Mutating a minibinder against a DUF4304 protein

The target is a DUF4304 domain-containing protein from Enterobacteriaceae.

Target sequence: MKLKPIGDFLINSGFVKNSDTDFYKVHDKFVYCINFQKKSTGDIFFINTGVHPIFEGFCNELPTKEIDCYIRNRVCDGLSISLLNSFEGDEFVINEIKDKAFCFFEYFDSLNKIFDSIRVVDIEERNICDELSNVSSVRLALMCMNYQYEKKNLGLASDFANYGLAISRGPVPKKAFKDMIKKIE

Starting binder sequence: GETEEEMKERVRRKIEFLFNNFQFSADDEHGGLYDKALAGKSEEEKEEVDEKLEVELDKLKEEIIEFYIERPERVENSEEVFKLMDEKFEEMMN

The two are predicted to dock like this:
Amino acid sequence: MKLKPIGDFLINSGFVKNSDTDFYKVHDKFVYCINFQKKSTGDIFFINTGVHPIFEGFCNELPTKEIDCYIRNRVCDGLSISLLNSFEGDEFVINEIKDKAFCFFEYFDSLNKIFDSIRVVDIEERNICDELSNVSSVRLALMCMNYQYEKKNLGLASDFANYGLAISRGPVPKKAFKDMIKKIE
Amino acid sequence: GETEEEMKERVRRKIEFLFNNFQFSADDEHGGLYDKALAGKSEEEKEEVDEKLEVELDKLKEEIIEFYIERPERVENSEEVFKLMDEKFEEMMN
């Protein structure tokens, strides 16, 4: 895929190039990632966005690729690769990025906007904004737990930890929630 | 240049990050196998299953680390790494 003009636009918009198909930007308390994914068959590609809160680092590592982010969304469901052969096609793709990918990132402008009001019942009932609709309940519980712990809201962090422990289906997620419960006690 | 020890540490940190992320995704996609492994068991027996799985998962993680220590340039291909993790995890659970 001929992505150079698109990539140059992203670099000029403050993104760092990881590869020809993967770009990232650290903005405030989030990492924003954009990925261009060629479908294995046919003449189409997708635009995928990733968002990762900086408090969800592991071993001092943060993701720089969309596939590694906890929050992921496909903002363009299929574009013709032939668009990448002309200035007009490149401009169309750039406008799709502005209208869809950047619009998605605008929702993630502060941690408190996203996480302050989420409670266990919201996760249980999936009463969650569209921007988080692809995030699993276990992952939401983890992020909310860690957010509330960082905010010193230990009661809320405990609520999320107990919920996450109850719904986890494996020893590694269970350990993350058990460790928080012990740390709070 | 990067030393051999610096390369091994870089590969380890990357795989540990990706493996942790994979474990939360596997919880979503493969949780039914976990639920079956716990079905009908006492709380003590469930803890034993978890302990066994922790050991097997740590062995799997170390195997993947060793694979990429031999191929350090490939560790940056997160898609390949996740695919390998998924294949190995399915083999372990079956």

All structures and binding effects described here are computational predictions, not measurements.

Carrying F17N, the binder is predicted to hold the target far more weakly than the starting design does. In the binder's first helix, F17 rests against the target's F58, E61 and P63, whereas asparagine only grazes E61. Binder N20 and S78 also lose their contacts with target F58 and D68, respectively. A small polar side chain seems unable to cover this loop surface as the ring does. The starting design remains the running best.

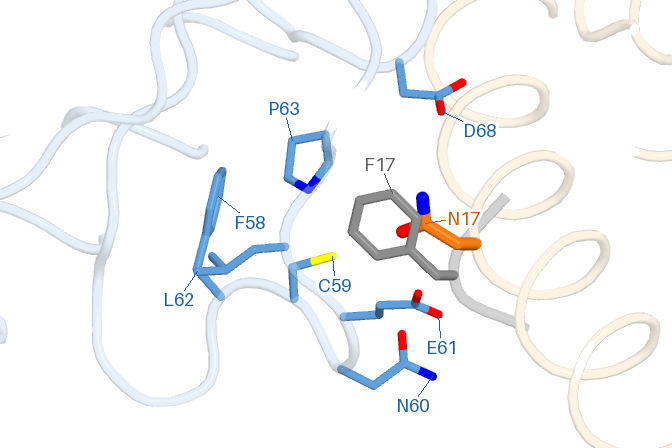
F17N, with the old side chain in gray, the new one in orange and target residues, including F58, E61 and P63, in blue. Throughout, dashed lines are the polar contacts of just the one model drawn; the text follows the consensus of the predictions, so the two can differ.

Consider F82Y. Relative to the running best, predicted affinity is raised. The ring, in the binder's fourth helix, still lies against target I67, but now also meets target D68 and hydrogen bonds to it. The added hydroxyl probably helps by giving that residue a polar partner without sacrificing the hydrophobic contact. This mutant becomes the running best.

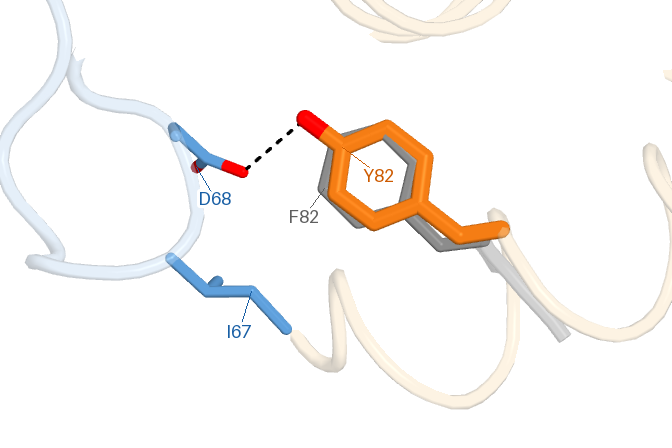
F82Y beside target I67 and D68.

Introduce E54D and what you get is no real shift in computed binding. Glutamate and the shorter aspartate both sit against target P171 from the binder's second helix, so charge and partner are unchanged. E54 stays.

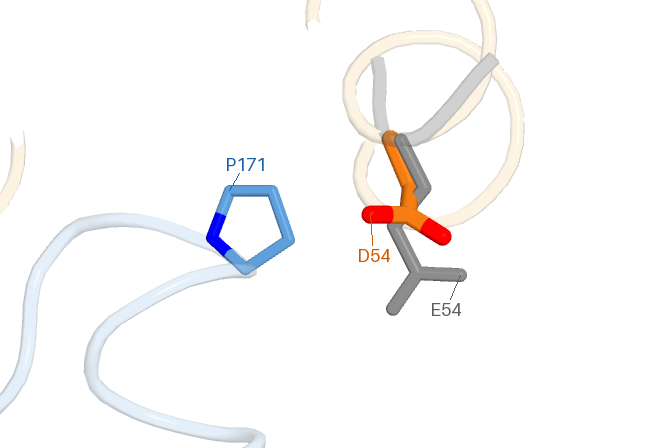
E54D beside target P171.

E16Q is likely a wash. This first-helix position touches target C59 as either an acid or an amide, which suggests that the contact does not depend on charge. The mutation is not kept.

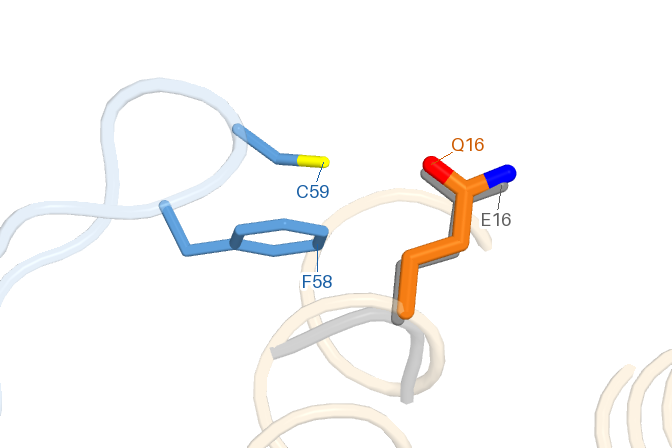
E16Q with target F58 and C59.

A note on E54L: it improves predicted affinity for the target. Leucine keeps the contact with target P171 and extends to V172, while binder Y34 and D50 also settle against P171. Proline and valine offer a nonpolar surface, which plausibly suits leucine better than either acid tried here. E54L joins F82Y in the running best.

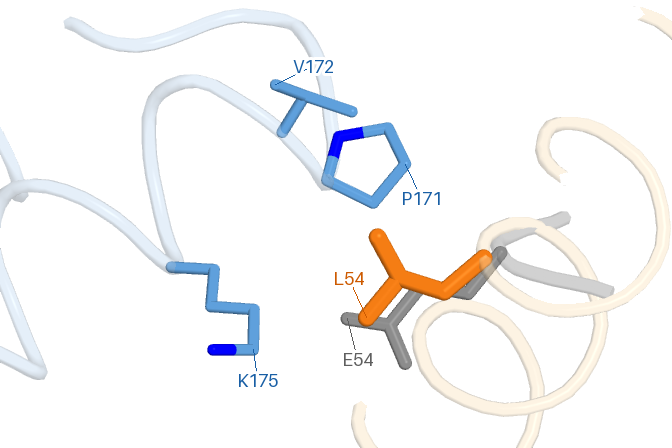
E54L with target P171, V172 and K175.

F17E/F24L may render the binder far less potent at binding than the running best, according to the prediction. Glutamate at 17 gives up the ring's contacts and only skims target N60 and E61, the latter itself an acid. Further along the first helix, leucine at 24 keeps target L142 and P173, but trades V138 and a backbone hydrogen bond to R139 for contact with Y70 and R139. The earlier F17N result makes position 17 a likely culprit, though the two effects cannot be separated. Both mutations are dropped.

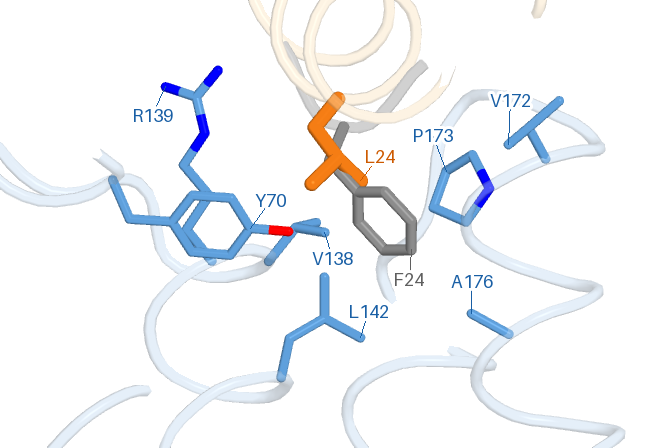
F24L among target Y70, V138, R139, L142 and P173.

Carrying L18Y/D50P, the binder forms a modelled interaction that is weaker than that of the running best. Position 18, in the first helix, hardly reaches target D68 with either side chain. In the second helix, proline at 50 loses the salt bridge to target K174 and most of the contact with P171, and binder Y34 also lets go of K174. Proline lacks the backbone NH that helices rely on, so local strain may contribute, but neither mutation is tested alone. Neither is kept.

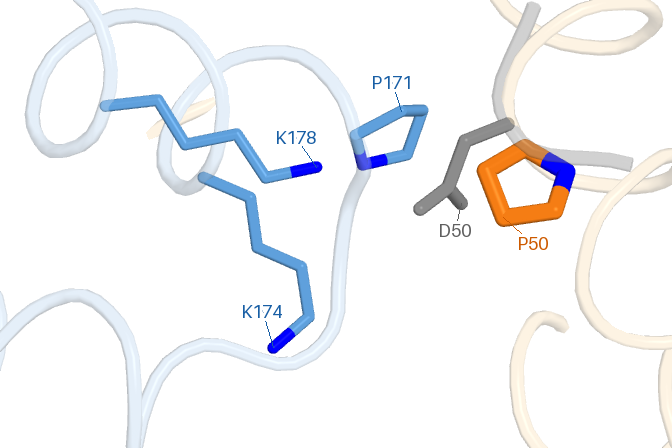
D50P with target P171, K174 and K178.

Consider N21G. Predicted affinity is neither raised nor lowered to any clear degree. Removing this first-helix side chain removes its hydrogen bonds to target R139 and the backbone of target D68, although the binder's own backbone still bonds to R139. Binder F24 gains contact with target F177. That may compensate, or the lost bonds may be worth little more than bonds to water. N21 stays.

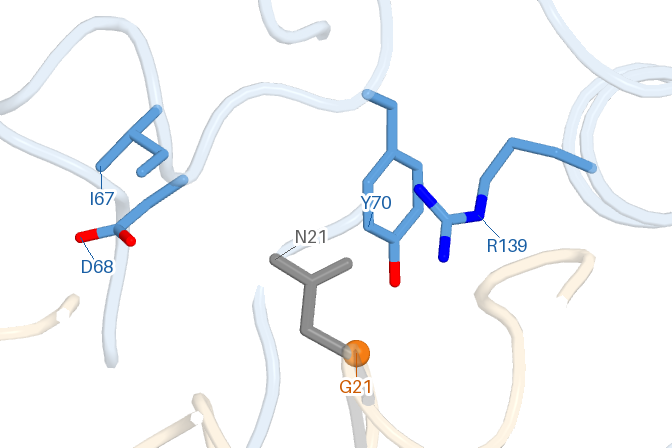
N21G with target D68, Y70 and R139.

Introduce S78D and the prediction shows essentially no shift in binding. The serine, in the fourth helix, hydrogen bonds to target D68. Aspartate instead forms a salt bridge with target K65, while placing its negative charge near that of D68. Attraction and repulsion may roughly cancel, and the running best is unchanged.

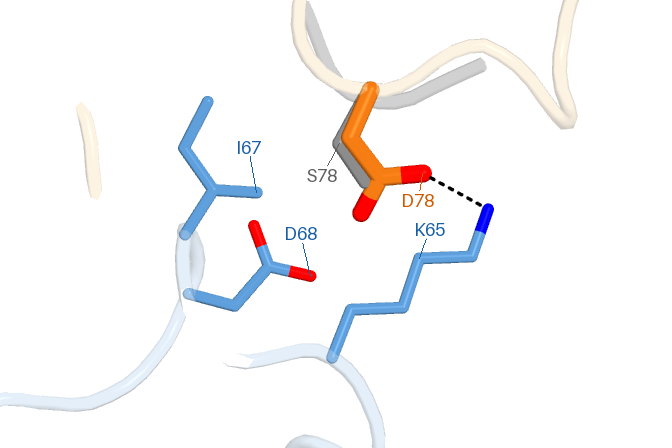
S78D with target K65, I67 and D68.

L18K/Y34F is likely an improvement. Where leucine scarcely met target D68, lysine forms a salt bridge with it. Phenylalanine at 34, also in the first helix, stays against target R169, G170 and P171 but loses tyrosine's contact and hydrogen bond with K174. Elsewhere, binder K14 gains a salt bridge to target E61, and binder S25 a hydrogen bond to target R139. Better charge pairing is an appealing explanation, but neither mutation can be credited alone. Both enter the running best.

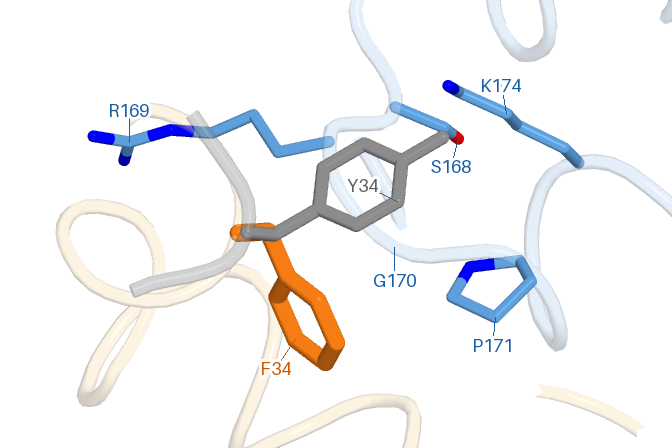
Y34F with target R169, G170, P171 and K174.

A note on G31Y: it leaves predicted affinity about as it is. Glycine in the first helix only brushes target R169, while tyrosine leans on it, and binder D28 picks up target S136. The contacts do not explain why this brings no benefit. G31 stays.

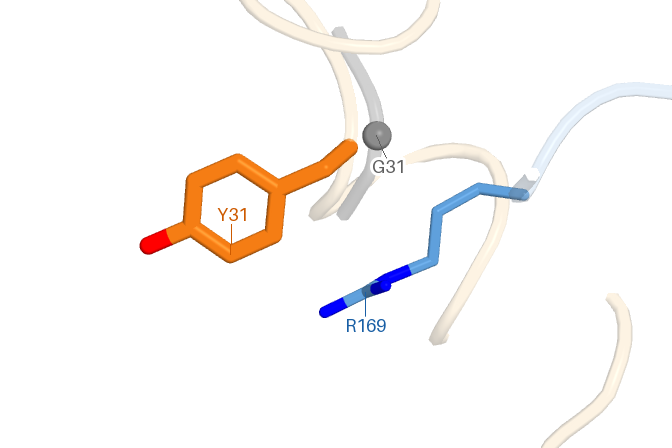
G31Y beside target R169.

D50L may leave the binder about as potent at binding as the running best, going by the model. Leucine touches target P171 and K174 but cannot form aspartate's salt bridge to K174. Meanwhile, binder E47 pairs with target K178 and binder L57 meets target P171. The salt bridge at 50 therefore looks replaceable, which suggests that its loss alone does not account for L18Y/D50P. The mutation is not kept.

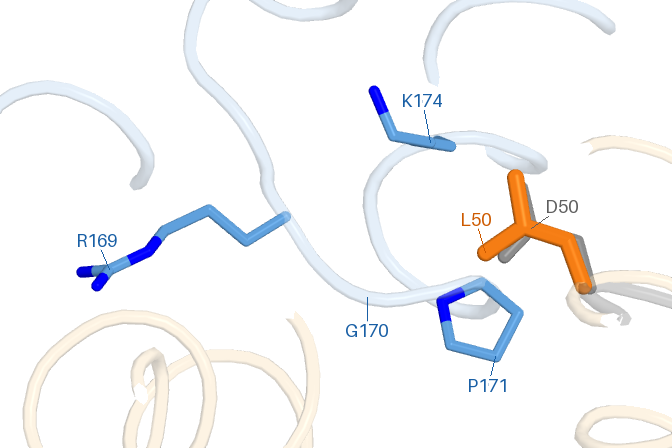
D50L with target P171 and K174.

Carrying F24Y, the binder forms a predicted interaction that roughly matches that of the running best. The ring remains among target V138, L142 and P173, though it loses contact with R139. Unlike the hydroxyl added at binder position 82, this one makes no hydrogen bond to the target, which may be why it adds nothing. F24 stays.

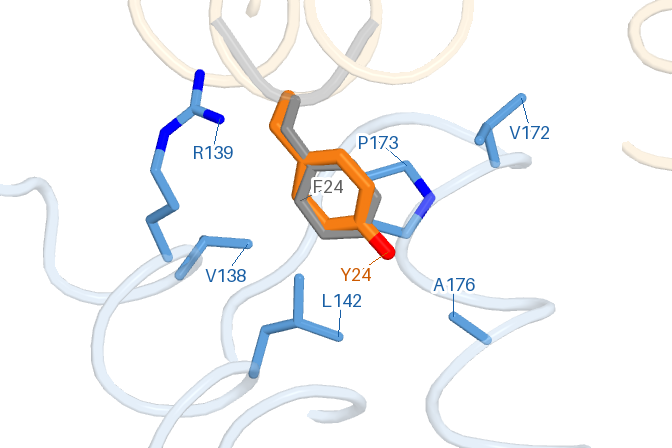
F24Y among target V138, R139, L142 and P173.

Consider D27I. Relative to the running best, computed affinity is lowered. From the first helix, aspartate hydrogen bonds to the backbone of target R169 and G170 and nestles against S168, R169 and P173. Isoleucine still touches R169 and P173, but its side chain cannot hydrogen bond. This part of the target's loop appears to need a polar partner for its backbone, and D27 stays.

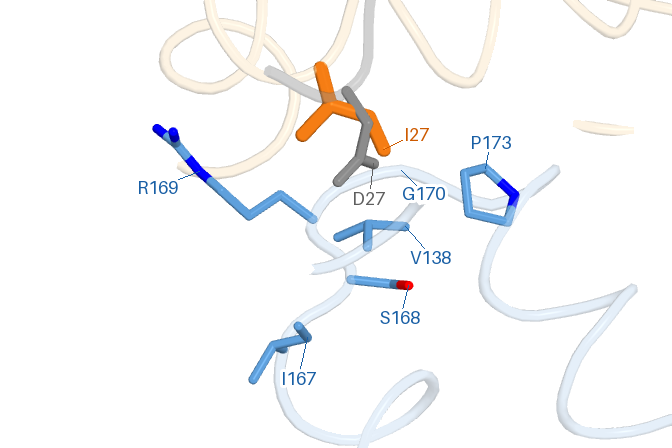
D27I with target S168, R169, G170 and P173.

Introduce E16V and what you get is no appreciable shift in expected binding. Valine keeps the contact with target C59 and adds one with F58. With an acid, an amide and a small hydrophobe all faring alike, position 16 seems tolerant. The running best is unchanged.

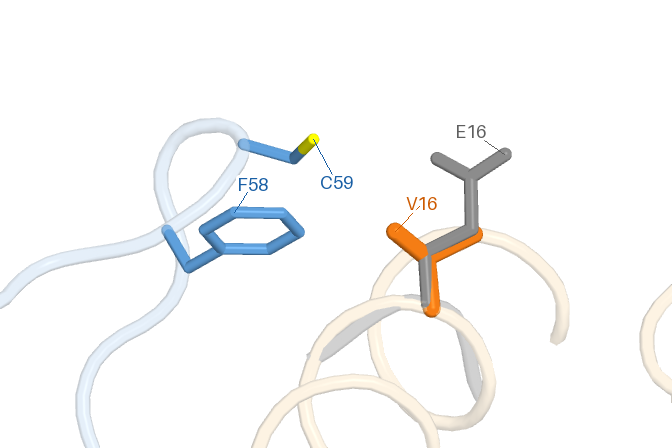
E16V with target F58 and C59.

E76F is predicted to be a wash. This residue in the binder's third helix hydrogen bonds to target K65 through its own backbone, and the bond survives the swap. That is probably why such a different side chain matters so little. E76 stays.

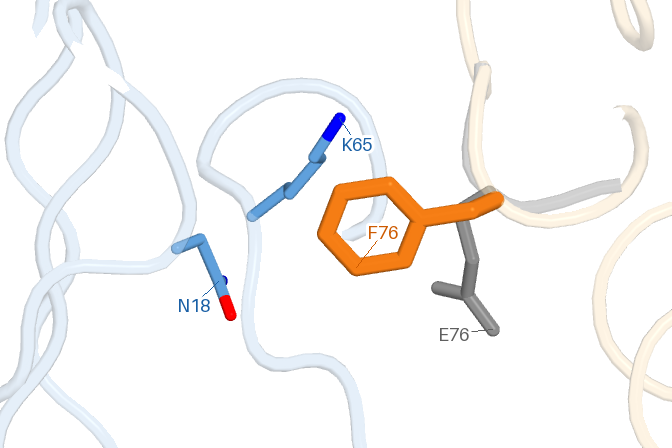
E76F with target N18 and K65.

A note on G31T: it leaves modelled affinity much as it was. Like tyrosine, threonine lies against target R169, and binder D28 again meets target S136. Neither a large nor a small addition pays off here, so the glycine remains.

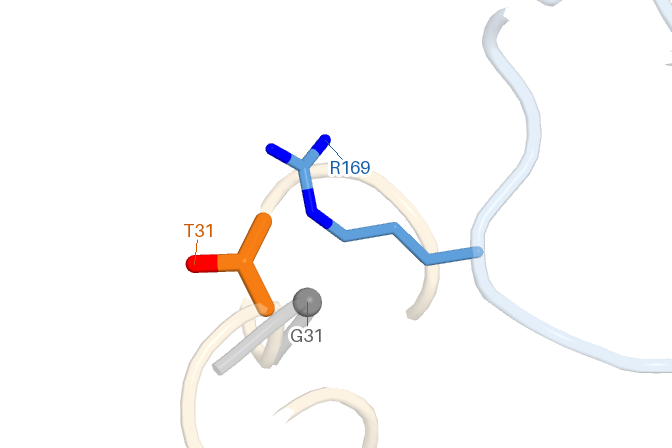
G31T beside target R169.

F17M/L53P is expected to render the binder far less potent at binding than the running best. Methionine keeps target F58, E61 and P63 and exchanges H52 for D68. Proline at 53 still touches target P171, as leucine did, but binder D50 loses that contact, and binder E16 and N21 part from target C59 and Y70, respectively. These changes look modest for so large a drop. Proline may disturb the second helix, flexible methionine may be a poor substitute for a rigid ring, or both. Neither is kept.

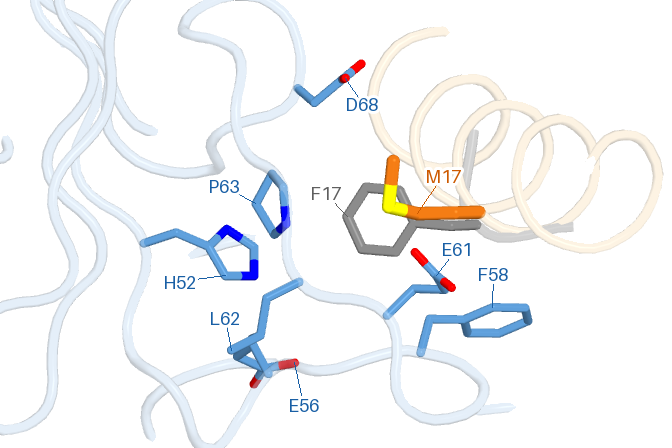
F17M with target H52, F58, E61, P63 and D68.

The best design overall carries L18K/Y34F/E54L/F82Y. It is predicted to bind far better than the starting design, and its interface is modelled with confidence.

Final binder sequence: GETEEEMKERVRRKIEFKFNNFQFSADDEHGGLFDKALAGKSEEEKEEVDEKLLVELDKLKEEIIEFYIERPERVENSEEVYKLMDEKFEEMMN

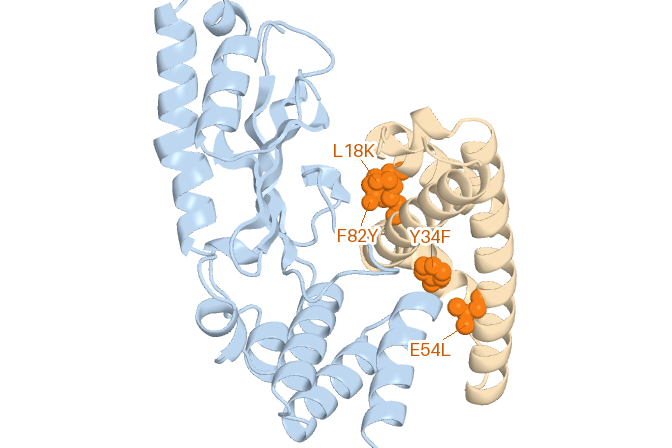
The whole final complex, with the target in pale blue, the binder in pale orange and the side chains of L18K/Y34F/E54L/F82Y as orange spheres.

For this target, the predictions favor a binder whose first helix carries most of the interface. That starts with phenylalanine at 17, set against target H52, F58, E61 and P63: every mutant that replaces it fares far worse, although only F17N isolates the position. Binder position 24 accepts phenylalanine or tyrosine against target V138, L142 and P173. Position 27 does better with aspartate, which can hydrogen bond to the backbone of target R169 and G170, than with isoleucine.

Around that core, the predictions favor leucine over an acid at binder position 54, facing target P171 and V172, and tyrosine at 82, covering target I67 while bonding to D68. Lysine at 18, also paired with target D68, and phenylalanine at 34 are favored in combination. Binder positions 16, 21, 31, 76 and 78 tolerate the substitutions tried without gaining from them, as does 50 with leucine, so an added contact is no guarantee of progress. The changes to avoid are removing the ring at 17, stripping the hydrogen bonds from 27 and, probably, putting proline in the second helix, though both prolines appear only alongside another mutation.